# Tuning an antibody against a Prevotella helix-turn-helix protein

The target is an HTH araC/xylS-type domain-containing protein from an unclassified Prevotella, and the sequence used here may be just one domain of it. The binding site spans helices and adjoining loops, mixing aromatic side chains with polar and charged ones.

Target sequence: MMTSTLQIQMDNARTFIHHNYQRMPSLHRLALLVGTNECTLKRCFKQSFGTTVFGYLFNLRMEMAVQLLCNTDEPVSTIGYHLGYEHQSHFCTAFKRKYGVSPSLFRDQQNKAVASA

Starting antibody Fv: VH: QVQLLQSGAELVRPGASVTLSCKASGYFFTFYDIHWVKQTPVRGLDWIGAFIPVLERTASNQKVKGRAILTADKSSSTAYMELRSLTSEDSAVYYCTRLDFVDGDNVWGTGTTVTVSS VL: DVLMTQTPLSLPVSLGGQASISCRSSQSLLDSEGINLLEWYLQKPGQSPKLLIYKASNRASGVPDRFSGSGSGTDFTLKISRVETEDLGVYYCFQDSNRPYTFGGGTKLEIK

Predicted starting complex, target first:
Amino acid sequence: MMTSTLQIQMDNARTFIHHNYQRMPSLHRLALLVGTNECTLKRCFKQSFGTTVFGYLFNLRMEMAVQLLCNTDEPVSTIGYHLGYEHQSHFCTAFKRKYGVSPSLFRDQQNKAVASA
Amino acid sequence: QVQLLQSGAELVRPGASVTLSCKASGYFFTFYDIHWVKQTPVRGLDWIGAFIPVLERTASNQKVKGRAILTADKSSSTAYMELRSLTSEDSAVYYCTRLDFVDGDNVWGTGTTVTVSS
Amino acid sequence: DVLMTQTPLSLPVSLGGQASISCRSSQSLLDSEGINLLEWYLQKPGQSPKLLIYKASNRASGVPDRFSGSGSGTDFTLKISRVETEDLGVYYCFQDSNRPYTFGGGTKLEIK
Repeated sequence: MMTSTLQIQMDNARTFIHHNYQRMPSLHRLALLVGTNECTLKRCFKQSFGTTVFGYLFNLRMEMAVQLLCNTDEPVSTIGYHLGYEHQSHFCTAFKRKYGVSPSLFRDQQNKAVASA
Repeated sequence: QVQLLQSGAELVRPGASVTLSCKASGYFFTFYDIHWVKQTPVRGLDWIGAFIPVLERTASNQKVKGRAILTADKSSSTAYMELRSLTSEDSAVYYCTRLDFVDGDNVWGTGTTVTVSS
Repeated sequence: DVLMTQTPLSLPVSLGGQASISCRSSQSLLDSEGINLLEWYLQKPGQSPKLLIYKASNRASGVPDRFSGSGSGTDFTLKISRVETEDLGVYYCFQDSNRPYTFGGGTKLEIK
């Protein structure tokens, strides 16, 4: 069972990730920002949320990618950059690994589904 | 603690259908796809497919296309696999698993034994 | 489909000895970032599979350092030093490079 101080620190870390997923600091820096150390952050974050800090970041970025692909006309490269990927190829690889299709194919499929509805 | 709790053993007749459940707890359900894996003594482990909660889509092994229907209920954090038109070849242990692409944080369910008998 | 060929099928070893298990894939498991998308699992009798190694060489949390993975592309090896009775079971390699995802046929580790 985590102390209330540790739970607050982990909640703050999660909130920080939600507001800063485009430009994440190092894990060491994040730990300092929420008032703890890297070892405690890694262990307690996983205990609190069932995923690692970087696992949380990855999945958050991928969910935001889906929203941006569905709700905007922004180029795939621009979406990747907005989400914190320096290269379009890294974004496309991550998205395809997670969802089984490239971002451009996913958008094309969504456009067809909307037109048929 | 992250857990995937699967429904109990099933004894079913050939030609029938069965629905297996996989209740997830301890994490944000939409963050991970739920994968289903079949195990028999002869063939070992076979990937069946995945349900992708964010997309509400499935990816399936072509070998089971049309017979394995993967769904989920986000409000109860429960994934389902319906197997239709059962034969003796479908007798197996079925696992659900949460695969992780970042840190090897894979979690496996407890397994459900399905026995198809005449 | 990516075919995963494991050898040997059965591997008897002495307690404290070393075991080596091979997995060969029919195509490269490298992704565009140069990462090998290969995992090793152990399934003990009556239990679910347990991840030992991911990305070919990284040990999963809580896995002892006597387990090591190596290899790249299409040829991969799991080595177990100082084999203990808790290591008994069936070992599987697994690729998630391409769908459908596929497993090797398994290697049963037995104590002599």

Residues are numbered sequentially along each chain, not by an antibody scheme, and the binder's are marked heavy or light. Every structure and outcome here comes from a model's prediction, not from an experiment. Each step makes one mutation in the parent, meaning the best design so far.

## 1. Light R99Y

Light R99, in CDR-L3, rests against target G100. Would the antibody be predicted to bind better or worse after R99Y?

Far worse, apparently, so the parent stays. The variant cannot be placed reliably on the target, leaving no contacts to explain the loss.

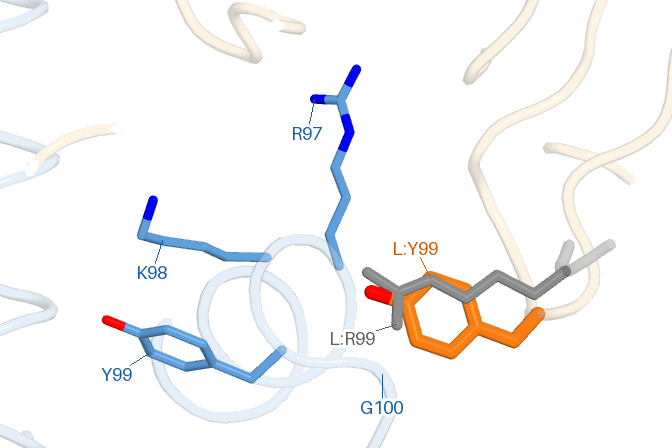
Light R99Y beside target R97, K98, Y99 and G100, with the old side chain gray, the new one orange and the target's residues blue. Each close-up shows one of several predicted models, with close polar atoms joined by dashes; the text goes by what most predictions agree on, which may be fewer bonds.

## 2. Heavy F101S

Heavy F101, in CDR-H3, lies against target R97 and K98. Compare the F101S variant with the parent: which is expected to bind more tightly?

Neither; they look equivalent, and the parent is kept. Serine makes no lasting contact. The salt bridges from heavy D33 to target K98 and from light D96 to target R97 disappear, while light D31 forms one with target R97. The ring seems dispensable, perhaps because the surrounding charges can rearrange.

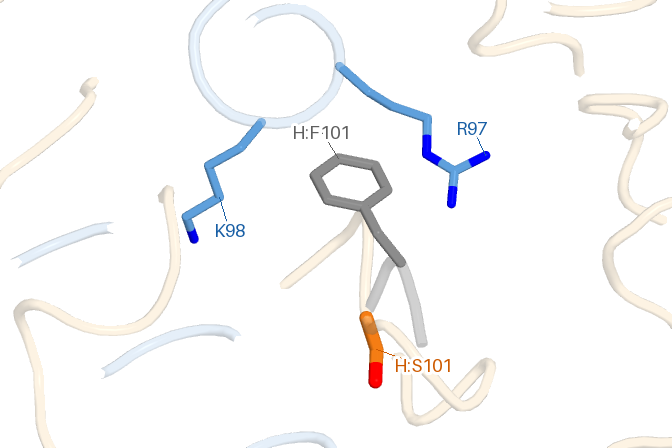
Heavy F101S with target R97 and K98.

## 3. Heavy D103L

Heavy D103, in CDR-H3, sits against target T52 and hydrogen-bonds to it. Does D103L compromise recognition of the target?

Yes, predicted recognition is severely compromised, and aspartate stays. No dependable bound arrangement emerges. Leucine has a similar branched shape but cannot hydrogen-bond through its side chain, which suggests that the polar link matters.

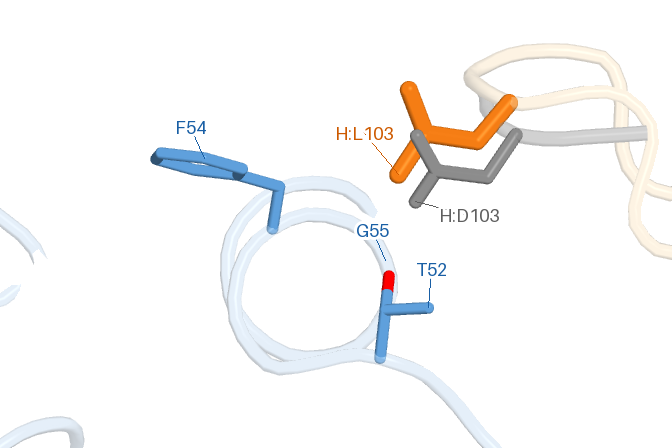
Heavy D103L with target T52, F54 and G55.

## 4. Light L37E

Light L37, in CDR-L1, touches target R97. Would L37E hurt the antibody's grip on the target?

No, binding is predicted to hold steady, and the parent is unchanged. Glutamate keeps the contact and adds a salt bridge to target R97, which also gains a backbone hydrogen bond with light D96. The cost of pulling water away from the new charge may cancel the benefit.

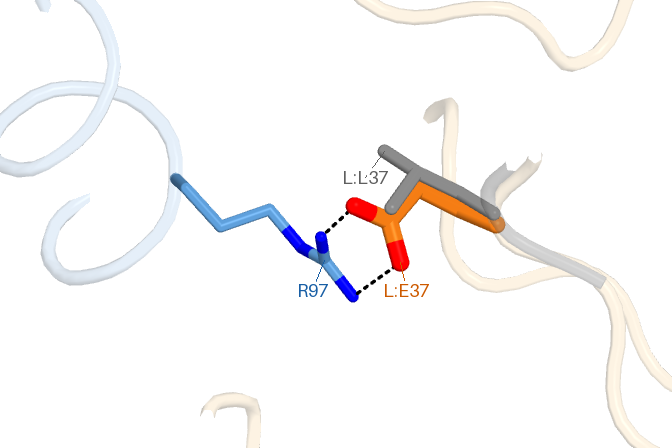
Light L37E with target R97.

## 5. Light R99K

Light R99 still meets the target at loop residue G100. Does R99K strengthen binding?

No, computed binding stays about the same, so arginine remains. Lysine only grazes target G100. Heavy F101 loses contact with target K98, as does light E33 with target H90, while heavy G26 gains a hydrogen bond to target G50 between their backbones. These shifts may roughly balance.

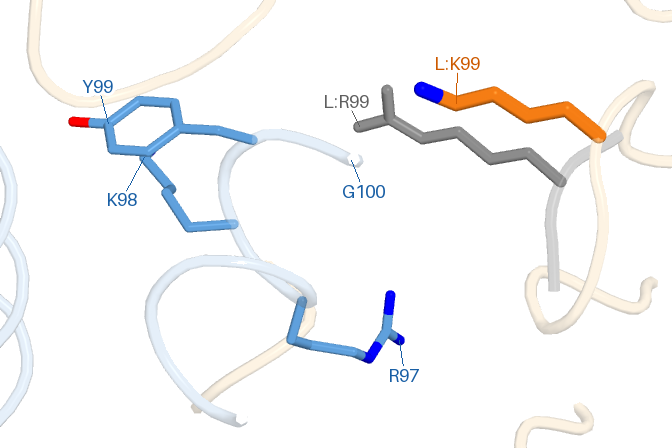
Light R99K with target R97, K98, Y99 and G100.

## 6. Heavy R98T

Heavy R98, in CDR-H3, hydrogen-bonds to the backbone of target G50. Say we engineer R98T into the antibody: gain, loss, or no real change in binding?

A large predicted loss, and the mutation is dropped. The model finds no convincing placement for the variant. Threonine is probably too short to reach the target backbone, and removing arginine may also disturb the shape of CDR-H3.

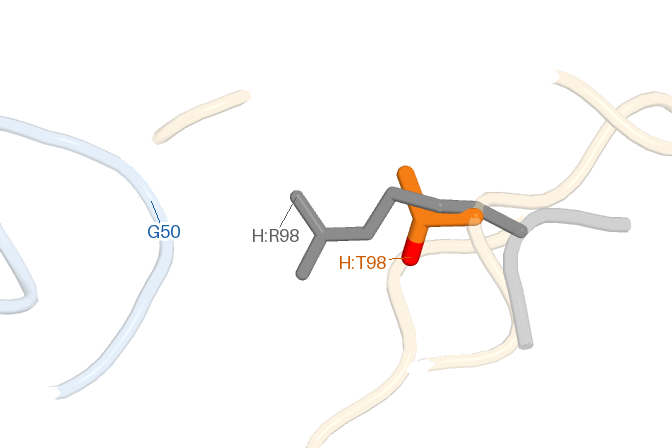
Heavy R98T with target G50.

## 7. Heavy F101E

Heavy F101 sets an uncharged ring against the positive target residues R97 and K98. Would the antibody be expected to bind better or worse after F101E?

Better, and this variant becomes the parent. Glutamate lies against target F58 and R97, makes a backbone hydrogen bond with the latter, and forms a salt bridge with target K98. Heavy D33 gives up its own bridge to that lysine. Since serine brings no gain here, the benefit likely comes from glutamate's charge and reach, beyond simply removing the ring.

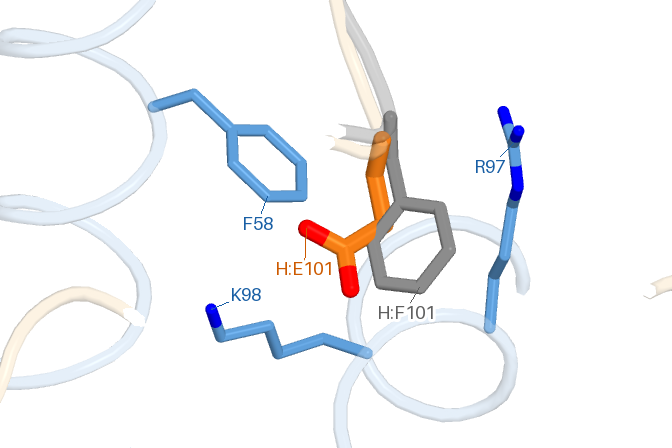
Heavy F101E with target F58, R97 and K98.

## 8. Heavy D103I

In the new parent, heavy D103 still touches and hydrogen-bonds to target T52. Which is modelled to bind more tightly, the D103I variant or the parent?

The parent, by a wide margin, so it is retained. Like leucine, isoleucine yields no trustworthy complex. Both hydrophobic replacements point to a need for a polar partner opposite target T52.

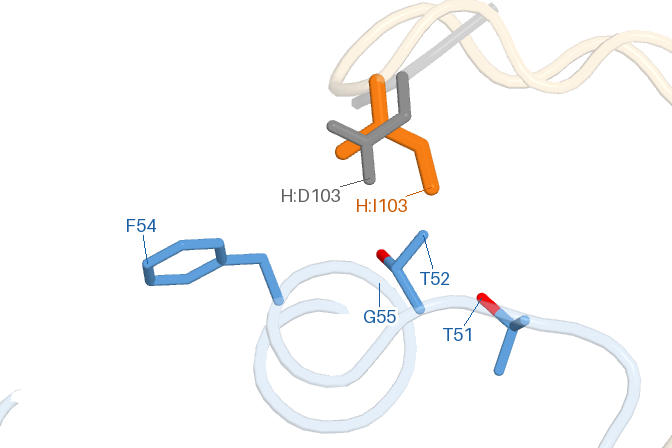
Heavy D103I with target T51, T52, F54 and G55.

## 9. Heavy V102Y

Heavy V102, in CDR-H3, nestles against target F54, G55 and F58. Does V102Y compromise recognition?

No, predicted recognition is essentially unaffected, and valine stays. Tyrosine covers the same residues. Elsewhere, heavy F31 reaches target L60 and heavy Y27 leaves target G50. This aromatic patch seems to accept a larger side chain without rewarding it.

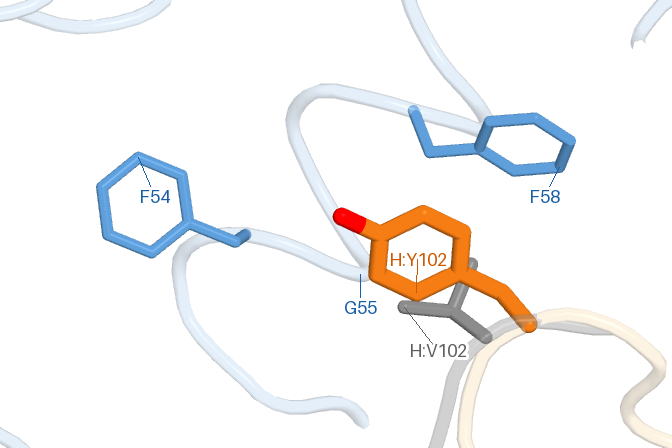
Heavy V102Y with target F54, G55 and F58.

## 10. Light S32A

Light S32, in CDR-L1, hydrogen-bonds to target T93. Would S32A hurt the antibody's grip?

No, it is predicted to improve it, and light S32A joins heavy F101E in the parent. Alanine rests against target T93 without the hydrogen bond. Serine's hydroxyl may gain too little from that bond to repay its lost contact with water, though the contacts alone do not settle this.

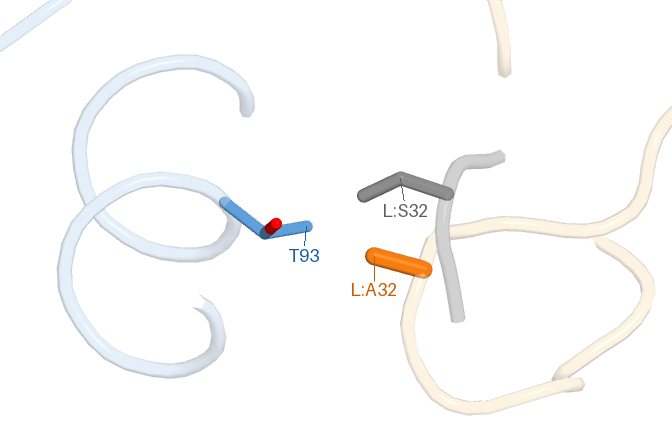
Light S32A with target T93.

## 11. Light D96T

Light D96, in CDR-L3, forms a salt bridge with target R97. Does D96T strengthen binding?

No, modelled binding gets weaker, so aspartate is kept. Threonine has no stable target contact, and heavy E101 loses its hold on target F58 and R97. Light D31 bridges to target R97 instead, light E33 touches target T93, and heavy Y32 hydrogen-bonds to target T51, apparently without making up the difference. Light D96 may help position the arginine for heavy E101.

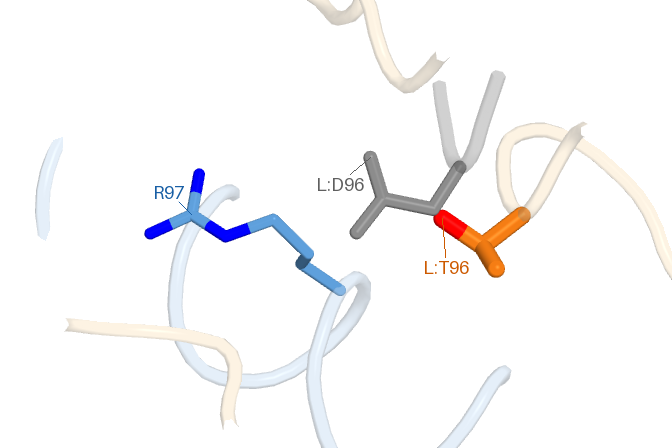
Light D96T with target R97.

## 12. Heavy Y32D

Heavy Y32, in CDR-H1, leans on target T51. Say we introduce Y32D: gain, loss, or no real change in binding?

A large computed loss, and the parent stands. Aspartate finds no consistent partner. Heavy D33 regains its bridge to target K98, but heavy F28 parts from target F49 and Y56, and heavy T30 loses its hydrogen bond to target E63. Tyrosine probably helps seat the whole loop.

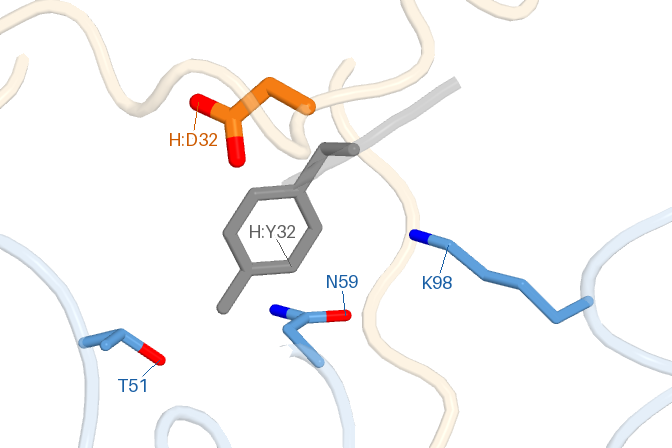
Heavy Y32D with target T51, N59 and K98.

## 13. Light R99P

In the current parent, light R99 touches target G100 and also hydrogen-bonds to the backbone of target K98. Would predicted binding be better or worse after R99P?

Far worse, and the mutation is set aside. No reliable bound structure is available to inspect. Proline cannot donate that hydrogen bond, and its constrained backbone may distort CDR-L3.

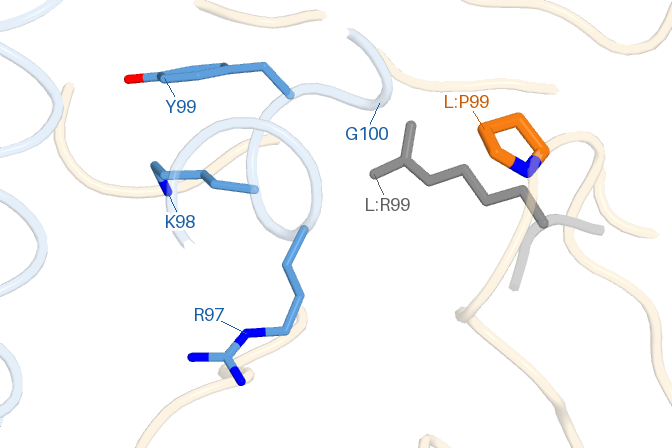
Light R99P with target R97, K98, Y99 and G100.

## 14. Heavy Y32F

Heavy Y32 contacts target T51, and Y32F removes only its hydroxyl. Compare the variant with the parent: which is predicted to bind more tightly?

The parent is, so tyrosine stays. Phenylalanine still touches target T51, and the contacts do not explain the decline. The loss is smaller than with aspartate, suggesting that both ring and hydroxyl contribute.

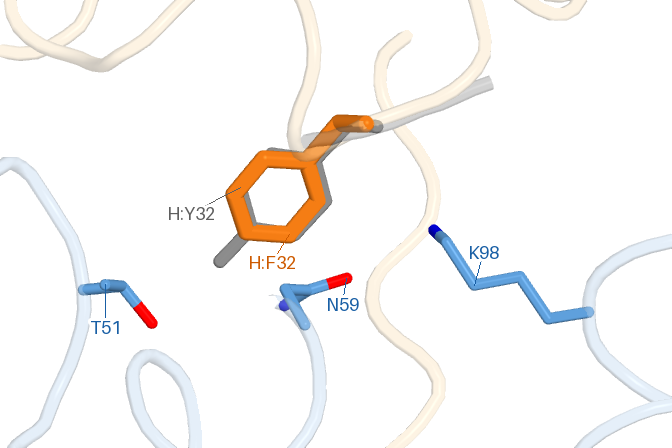
Heavy Y32F with target T51, N59 and K98.

## 15. Light R99W

Light R99 engages target G100 and the backbone of target K98. Does R99W compromise recognition?

No, recognition is expected to be about the same, and the parent is kept. Tryptophan hydrogen-bonds to the backbone of target R97 and lies against target Y99 and G100. Light D96 and Y101 gain backbone hydrogen bonds with target R97, heavy E101 presses on target K98, and light K55 no longer sits near the like charge of target R97. These changes may only replace what arginine supplies; they do not explain why tyrosine fares so differently in the earlier parent.

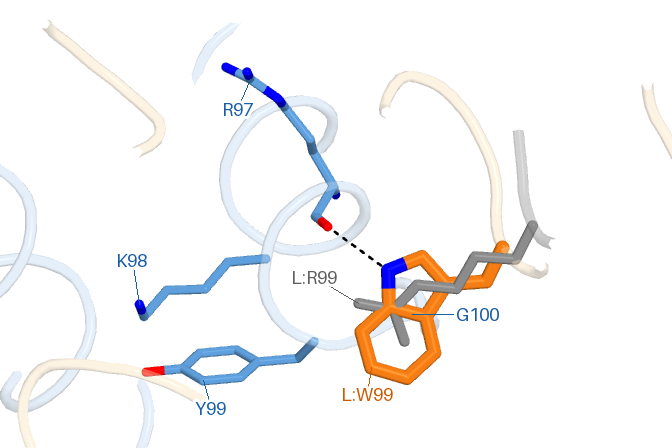
Light R99W with target R97, K98, Y99 and G100.

## 16. Heavy D105L

Heavy D105, in CDR-H3, forms a salt bridge with target K46. Would D105L hurt the antibody's grip?

Yes, it is predicted to weaken binding greatly, so aspartate remains. The variant's position on the target is uncertain. Leucine cannot pair with the lysine's charge, a likely cause, although a change in loop shape is also possible.

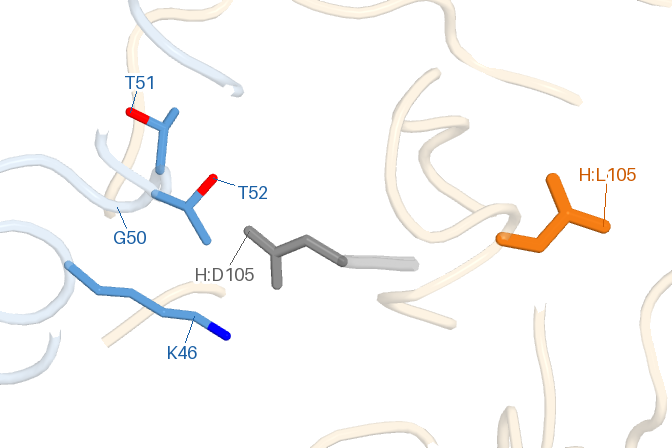
Heavy D105L, overlaid on the parent's pose, with target K46, G50, T51 and T52.

## 17. Heavy D33N

Heavy D33, in CDR-H1, now only brushes target K98. Does D33N strengthen binding?

Yes, predicted binding strengthens, and the mutation is carried forward. Asparagine hydrogen-bonds to the backbone of target K98, and heavy E101 settles against that lysine, while light A32 loses touch with target T93. With heavy E101 supplying the salt bridge, a neutral amide probably relieves crowding of negative charges and offers a hydrogen-bond donor that aspartate lacks.

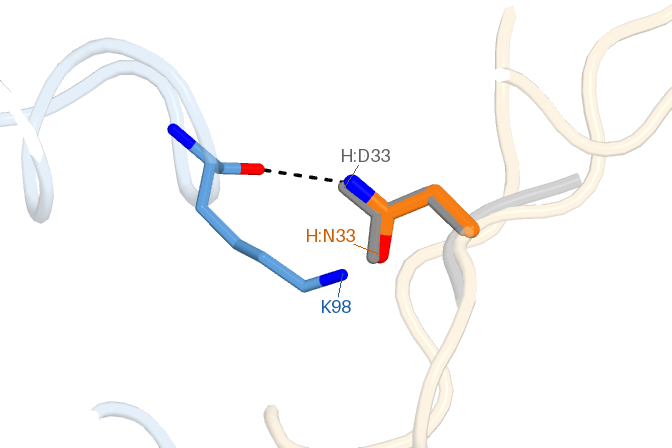
Heavy D33N with target K98.

## The resulting design and its lessons

The best design carries heavy D33N/F101E and light S32A, and it is predicted to bind far better than the starting antibody, with a confidently modelled interface.

Its sequence: VH: QVQLLQSGAELVRPGASVTLSCKASGYFFTFYNIHWVKQTPVRGLDWIGAFIPVLERTASNQKVKGRAILTADKSSSTAYMELRSLTSEDSAVYYCTRLDEVDGDNVWGTGTTVTVSS VL: DVLMTQTPLSLPVSLGGQASISCRSSQSLLDAEGINLLEWYLQKPGQSPKLLIYKASNRASGVPDRFSGSGSGTDFTLKISRVETEDLGVYYCFQDSNRPYTFGGGTKLEIK

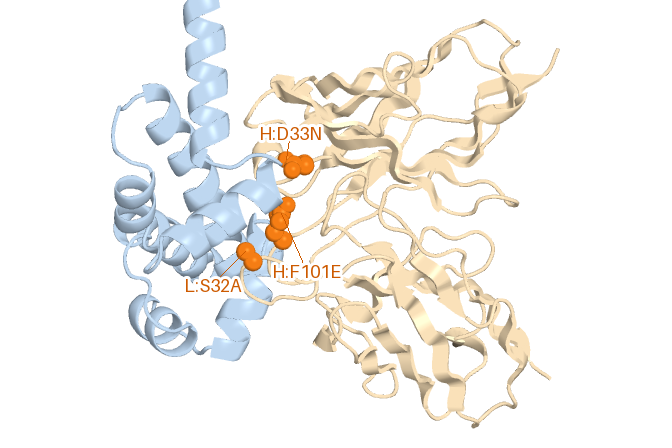
The whole final complex, with the target pale blue, the binder pale orange and the side chains that differ from the start as orange spheres.

Around target R97 and K98, the predictions favor well-placed acids: glutamate at heavy 101 and aspartate at light 96, accompanied by a neutral amide at heavy 33. Another salt bridge from light 37 brings no clear gain. Near target T93, they prefer alanine to serine at light 32, although its direct contact does not persist.

Along target K46 and the G50 to T52 loop, they favor keeping heavy R98 as a long hydrogen-bond donor, heavy D103 as a polar partner, heavy D105 as a counter-charge, and heavy Y32 with both ring and hydroxyl.

Nonpolar contacts fill out the modelled interface. Heavy 102 covers target F54 and F58 about equally well as valine or tyrosine. Heavy F28 and F31 meet target Y56, and heavy I52, V54 and L55 gather around target Y99, though no step tests these positions.

The predictions argue against hydrophobic replacements at heavy 103 or 105, threonine at heavy 98 or light 96, and aspartate or phenylalanine at heavy 32. Light 99 accepts arginine, lysine or tryptophan, but fares badly with tyrosine or proline. Overall, they favor a binder that preserves the polar anchors of CDR-H3 and meets the target's basic patch with a few precisely placed negative charges.